Tuning a minibinder against Ah24

The starting design is a 64-residue minibinder that lays its first helix against a helix of Ah24, a protein from the Caryophyllales, while its first strand runs alongside a target loop and strand.

Target: MAEIEAQVYSVEDKNADHDKIKSDSKAKASNTVDLRTSCTNLTAKLVRRLEKEHFWAGRAVTVLSAIAPGTYGVPTQRGELPAGVKWGVAYADGPDSTARKWVVAFDTAAQKAYAEAGPTGPIDWNVVEVKLGFSGSKTEVEDPILGGKCTDEIDGLNAWATFR

Starting design: SVEELREALERVMARAQEKYGPDIEIVSMEPVPDAGPDPSIVELTIWNKTTGEEHTEIVDLYKQ

Predicted starting complex, target first:
Amino acid sequence: MAEIEAQVYSVEDKNADHDKIKSDSKAKASNTVDLRTSCTNLTAKLVRRLEKEHFWAGRAVTVLSAIAPGTYGVPTQRGELPAGVKWGVAYADGPDSTARKWVVAFDTAAQKAYAEAGPTGPIDWNVVEVKLGFSGSKTEVEDPILGGKCTDEIDGLNAWATFR
Amino acid sequence: SVEELREALERVMARAQEKYGPDIEIVSMEPVPDAGPDPSIVELTIWNKTTGEEHTEIVDLYKQ
């Protein structure tokens, strides 16, 4: 079955849709948690998801395959307590080896957020998991070679990532 | 290996907590720019939540 694609919105319209989505998370079955991950593209290029999302715990409910410049989307993930949602995803601004890549990862149970920025290339999700385990609730990084910047953060069942 | 990375980061975190106190977070893990494509040298930026200061620690995971 095809996954449900998250909608994207202009950054200028962010306020109206953000508040509606946030209020629904409290009325759930006792073991189930939903993570809302707001991904914002502040670069001048379309960014596309490089590969299927990686899950150590939980699963995708909605996915965000591409983010136009100046827009954001809110893919959502679902997990079961106590592990919750622990996942990562990567975006790139082009198809070739000179494109920039952003990797973000989150852990709801530990309240950790990890990010990296660099060139495209293979992702070792076992290494990402280790680095996520030593991260705090917010990461800010910059690739000095290609200039990609990434900030991400987690607070409860809300997460944010910004690509620039 | 992944286990060597984990052990190195455990040591770095324990030492940072000894230096700066228990209320710290890692807010950046970046390869050192001139260390090559698969760096054994990582620059950590550590936020001390008690003092509000940021500190940099350089870790050589495989050499020293």

On the binder's helix, Val2 touches the target's Asn126, Leu5 meets Val127 and Val130, and Arg6, Leu9, Glu10 and Met13 gather around the target's Phe134. The binder's strand makes backbone hydrogen bonds to Gly136, Glu140 and Glu142. All structures and binding effects here are computed estimates that only experiments could confirm. Each step mutates the best design so far, called the parent, and is compared with it.

The first step is R6D/P33Q. The binder's Arg6 lies against the target's Val130 and Phe134, and Pro33, in a loop, touches the target's Pro144. Predicted affinity decreases sharply, and no reliable binding pose emerges. Aspartate may be too short and polar to cover that hydrophobic patch, though losing the rigid proline could also matter.

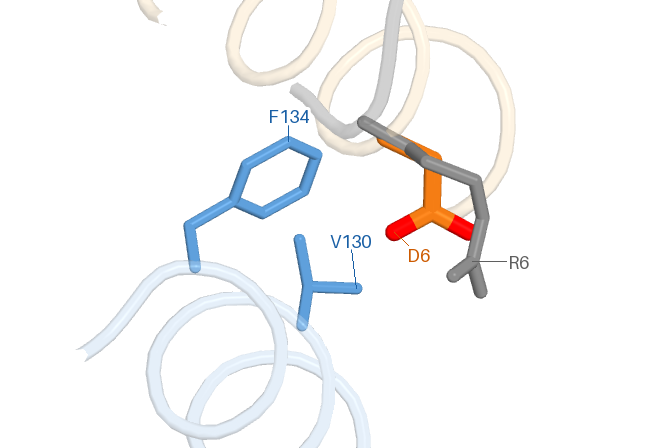
R6D overlaid on the parent's pose near Val130 and Phe134, with the old side chain gray, the new one orange and target residues blue. Throughout, dashed lines are the polar contacts of just the one model drawn; some don't hold up in repeat predictions, and the text doesn't count them.

V27T/E30Q alters the binder's strand, where Val27 pairs with the backbone of the target's Glu140, and Glu30 touches Val141 and bonds to the backbone of Glu142. Predicted binding is improved, making this the parent. Both positions keep their contacts, and the binder's Ser28 gains a hydrogen bond to the Glu140 backbone, while Met29 loses Phe134. Threonine suits strands, and glutamine plausibly eases repulsion from the two target glutamates.

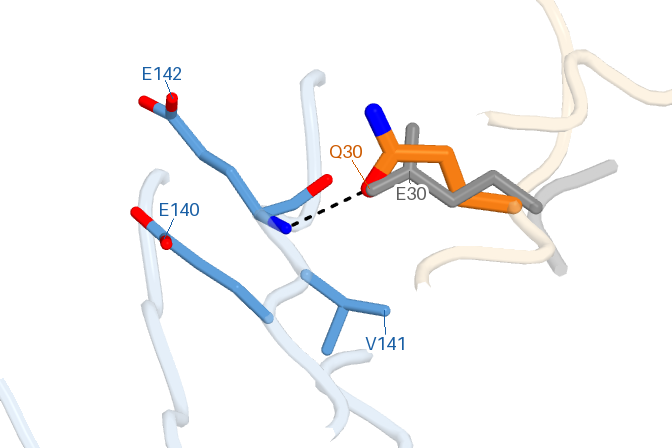
E30Q beside the target's Glu140, Val141 and Glu142.

Next, S28E/M29A replaces that bonding serine and the methionine resting on the target's Lys131. The calculation strongly disfavors the pair and cannot place the binder with confidence. Glutamate would bring negative charge toward Glu140, and alanine would give up most of methionine's packing, so either could be responsible.

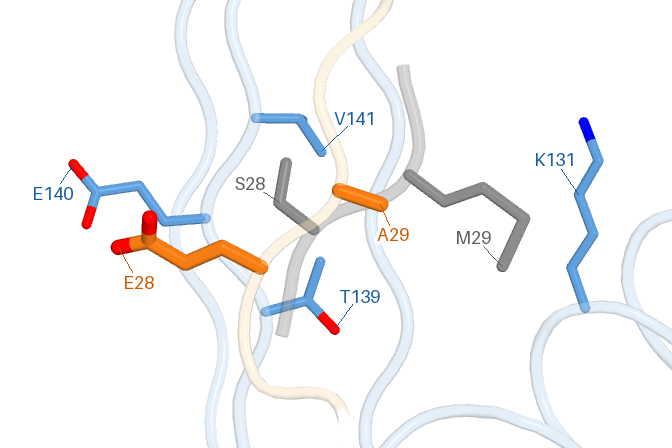
S28E/M29A with the target's Lys131, Thr139, Glu140 and Val141.

In L9V/E10F/P31A, the binder's Leu9 and Glu10 both touch the target's Phe134, while Pro31 has no lasting contact. Predicted binding is greatly reduced, with no dependable pose. Valine is shorter than leucine and less suited to a helix, which may loosen the packing, but its effect cannot be separated from the other two.

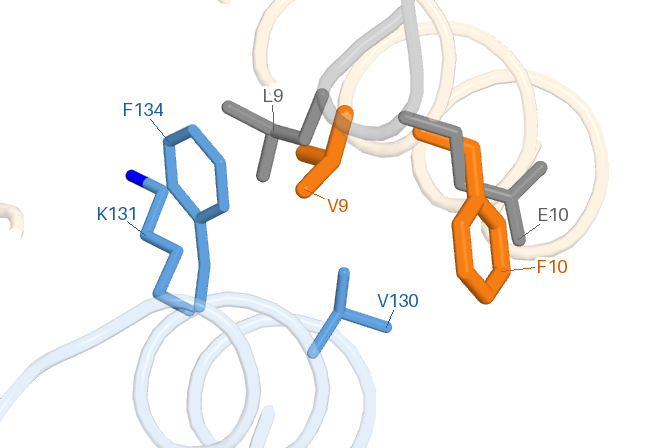
L9V/E10F near the target's Val130, Lys131 and Phe134.

L5D/L9M/Q30L reaches across the interface. In the parent, Leu5 contacts the target's Val127, Val130 and Lys131, Leu9 contacts Phe134, and Gln30 meets Val141 and Glu142. Predicted affinity falls steeply, and the pose becomes uncertain. One likely cost is pressing a charged aspartate against two valines.

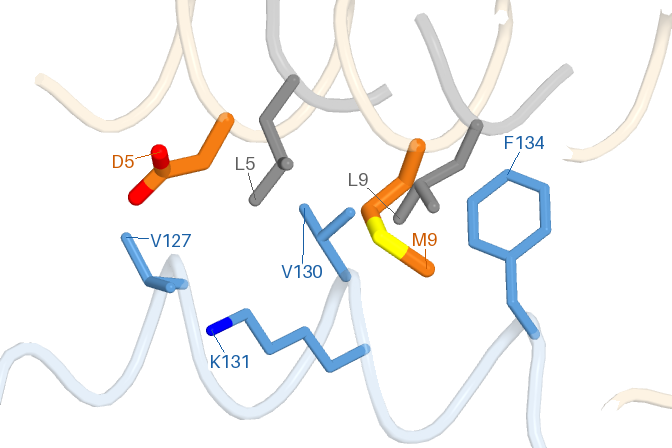
L5D/L9M facing the target's Val127, Val130, Lys131 and Phe134.

L5F/L9I/I26T changes the same two leucines, along with Ile26, whose backbone bonds to the target's Gly136. This combination is heavily disfavored by the calculation and yields no trustworthy pose. The helix positions remain hydrophobic, so shape may be the trouble there, or the more polar threonine may weaken packing between the binder's strand and helix.

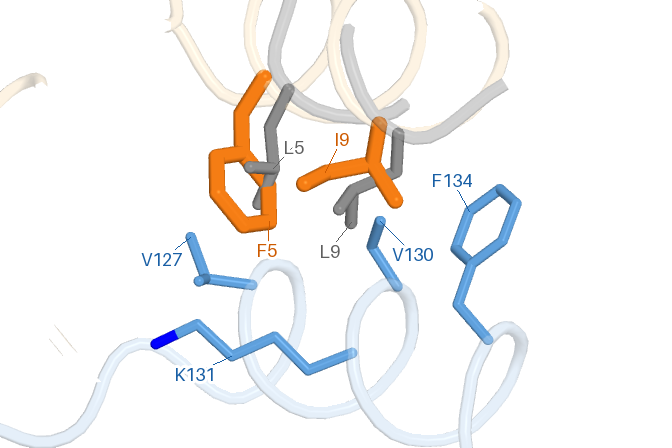
L5F/L9I with the target's Val127, Val130, Lys131 and Phe134.

R6M/I26Q/T27Q swaps the arginine on the target's Val130 and Phe134 and the two residues paired with Gly136 and Glu140. Predicted affinity decreases. Met6 keeps arginine's contacts, both backbone pairings survive, and Gln26 even touches Phe134 and bonds to its backbone. However, the binder's Ser28 loses its hydrogen bond and Met29 leaves Lys131. Perhaps removing two beta-branched residues, which favor strands, unsettles this edge.

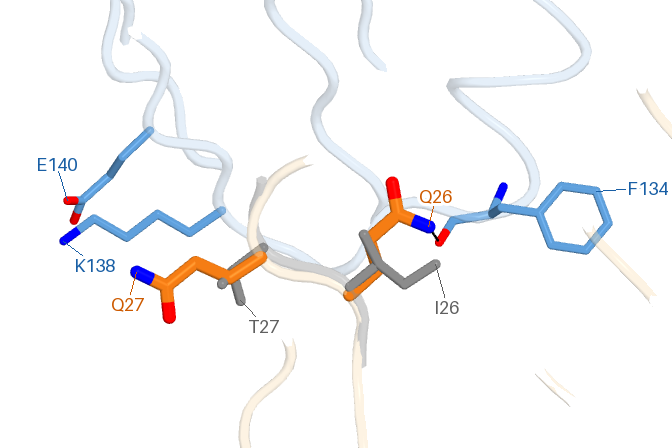
I26Q/T27Q near the target's Phe134, Lys138 and Glu140.

M13Y/V42L pairs a mutation at Met13, which touches the target's Phe134, with one at Val42, which sits on the binder's second strand without steady target contact. Predicted affinity increases, and both are carried forward. Tyr13 stays on Phe134, Leu42 grazes Lys131, and the binder's Ile26 and Met29 return to Phe134, although the Ser28 bond disappears. Aromatic contact and fuller packing around the target's ring may both contribute.

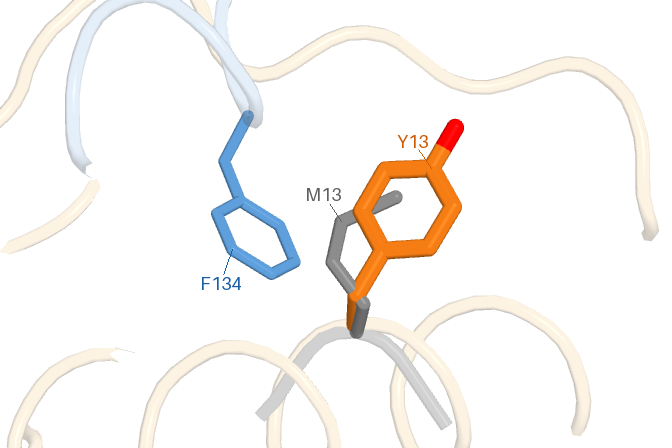
M13Y beside the target's Phe134.

With R6K/Y13V, the residues replaced are Arg6, now touching only the target's Val130, and the new tyrosine on Phe134. Predicted binding is essentially unchanged, so the parent stays. Lys6 and Val13 both contact Phe134, while the binder's Leu5 loses Val127. An aromatic ring therefore seems optional at position 13, at least alongside Lys6.

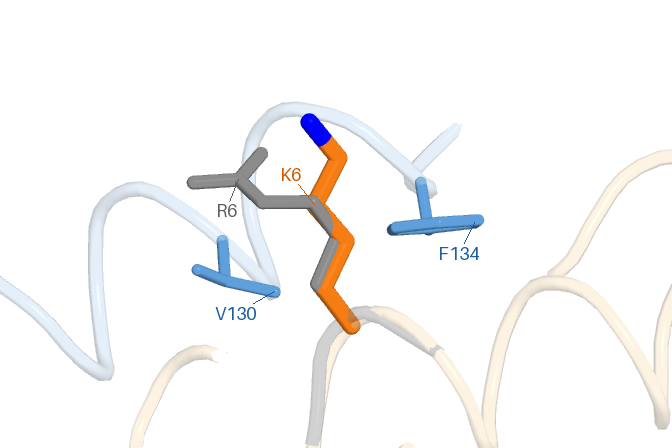
R6K near the target's Val130 and Phe134.

L9F/A16L enlarges two residues of the binder's helix: Leu9, on the target's Phe134, and Ala16, which has no regular target contact. The calculation favors the pair, giving a new parent. Phe9 spans Val130, Lys131 and Phe134, and the Ser28 bond returns, though Leu5 lets go of Lys131 and Ile26 of Phe134. The broader ring probably fills the space along the target's helix better. Leu16 remains off the interface, but could help by stabilizing the binder.

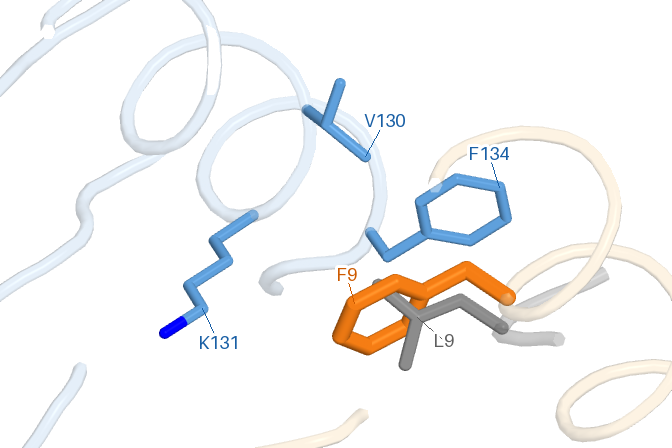
L9F among the target's Val130, Lys131 and Phe134.

Then comes Y13G/E25R, replacing the tyrosine on the target's Phe134 and the glutamate against Gly136. Predicted binding is much reduced, and no convincing pose is found. Glycine removes the side chain and tends to destabilize helices, a plausible explanation, although the charge reversal at position 25 may share the blame.

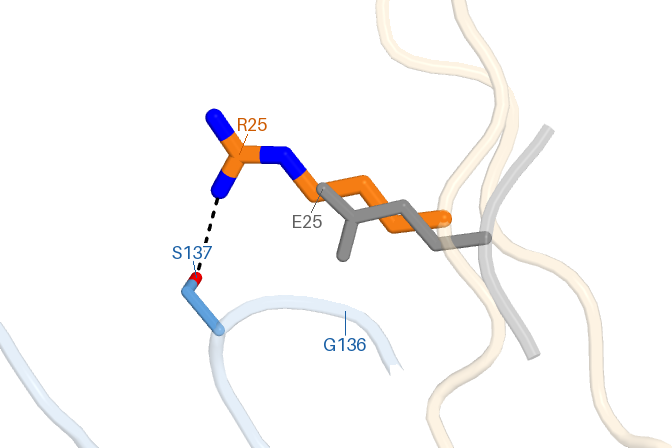
E25R beside the target's Gly136 and Ser137.

V32A/E43Q/D60E involves a loop and the binder's second and third strands, at positions with no persistent target contact. Predicted affinity increases, and all three mutations join the parent. The new residues also stay off the target, and the binder's Pro33 loses its contact with Pro144. The contacts do not explain this gain.

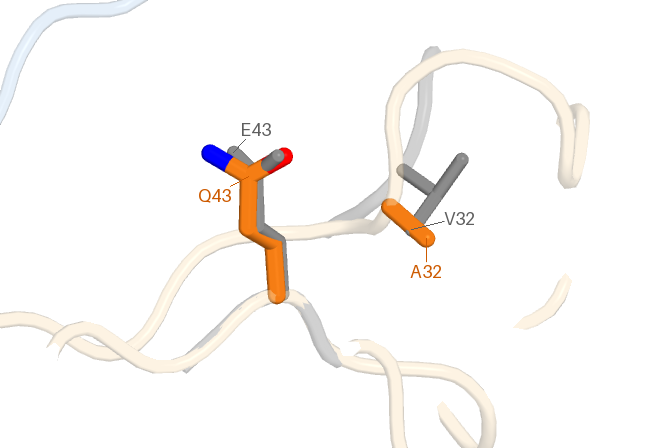
V32A/E43Q, with no target residue close enough to draw.

E7R/F9M changes Glu7, which makes no steady target contact, and Phe9, which in this parent touches the target's Lys131 and Phe134. Predicted affinity stays about level, and the parent is retained. Arg7 is also off the interface, Met9 contacts only Phe134, and the binder's Met29 picks up Ser135. A long, flexible hydrophobic side chain can apparently stand in for the ring here, which suggests that L9M was not the main problem in the earlier triple mutation.

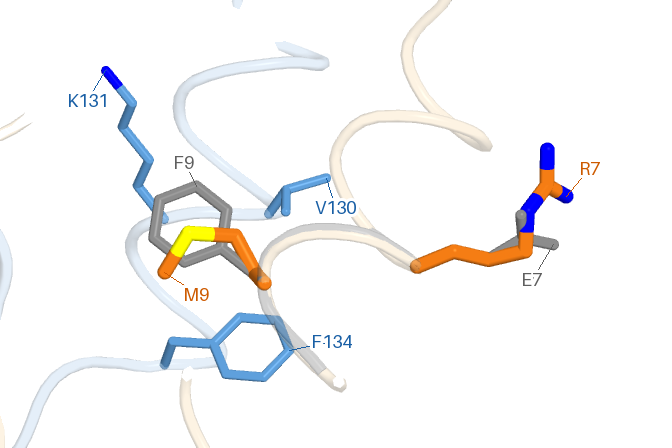
E7R/F9M with the target's Val130, Lys131 and Phe134.

I26K/Q30A returns to the strand, where Ile26 pairs with the target's Gly136 and Gln30 meets Val141 and Glu142. The calculation is strongly against it, leaving the binder without a well-defined pose. Lysine puts a charge close to the hydrophobic cluster, and alanine offers Val141 little surface. Like the threonine and glutamine variants, this fits a preference for isoleucine at 26, though none tests it alone.

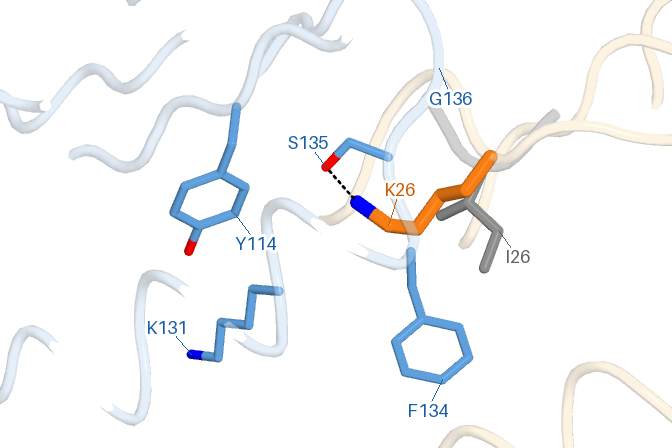
I26K near the target's Tyr114, Lys131, Phe134, Ser135 and Gly136.

F9S/Y13L replaces both binder rings on the target's Phe134, the first of which also touches Lys131. Predicted affinity drops markedly. Ser9 and Leu13 still reach Phe134, but position 9 loses Lys131. Since Met9 and Val13 were each tolerated in earlier variants, the small, polar serine is the likelier cause, leaving too little hydrophobic bulk.

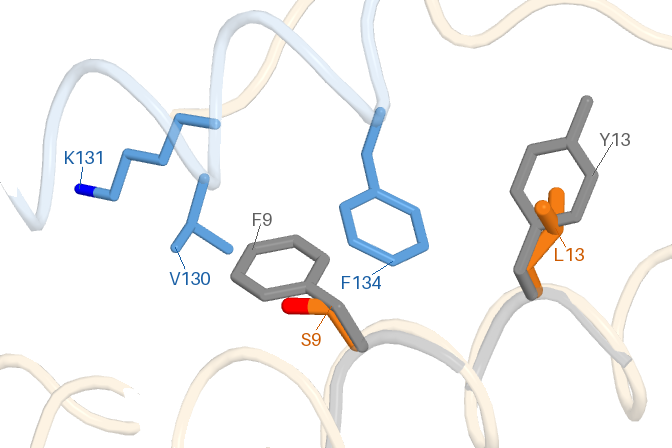
F9S/Y13L around the target's Val130, Lys131 and Phe134.

L5Y/M29W puts large rings in place of Leu5, on the target's Val127 and Val130, and Met29, now on Tyr114, Lys131 and Phe134. Predicted binding is substantially reduced. Both keep those contacts, Tyr5 adds Lys131 and Trp29 hydrogen-bonds to Ser135, but the binder's Gln30 loses Val141. The extra bulk may push the strand out of position, outweighing the added contacts.

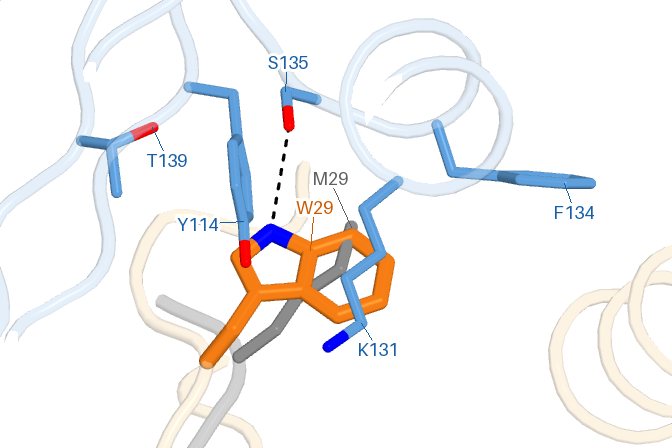
M29W among the target's Tyr114, Lys131, Phe134, Ser135 and Thr139.

The best design overall carries L9F/M13Y/A16L/V27T/E30Q/V32A/V42L/E43Q/D60E. The calculation favors it over the start by a wide margin and models its interface with confidence.

Final design: SVEELREAFERVYARLQEKYGPDIEITSMQPAPDAGPDPSILQLTIWNKTTGEEHTEIVELYKQ

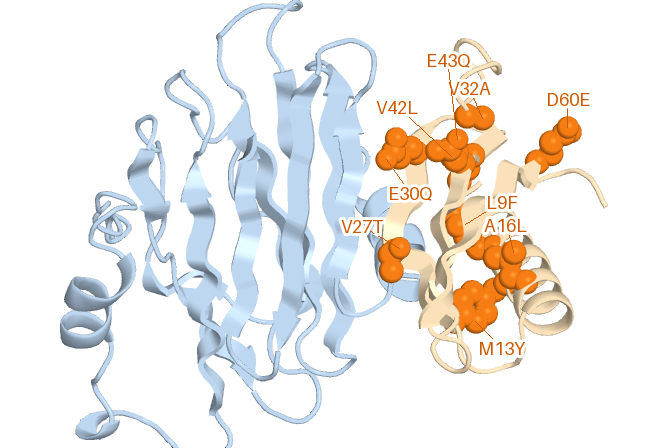
The final complex, with the target pale blue, the binder pale orange and side chains that differ from the start as orange spheres.

Against Ah24, the predictions favor hydrophobic packing around the target's Phe134, joined to backbone pairing with Gly136 and Glu140. On the binder's helix, that means leucine at 5 for the target's valines, a long side chain such as arginine or lysine at 6, phenylalanine or methionine at 9, and tyrosine or a smaller hydrophobic residue at 13. On its strand, they favor isoleucine at 26, threonine at 27, serine at 28 to bond with Glu140, methionine at 29 to reach Tyr114, Lys131 and Phe134, and neutral glutamine at 30 beside Val141 and Glu142.

The predictions argue against aspartate at 5 or 6, serine at 9, glycine at 13, polar replacements at 26, added negative charge near the target's glutamates, and bulky rings at 5 and 29. Every step combined mutations, so these preferences for individual positions remain inferences.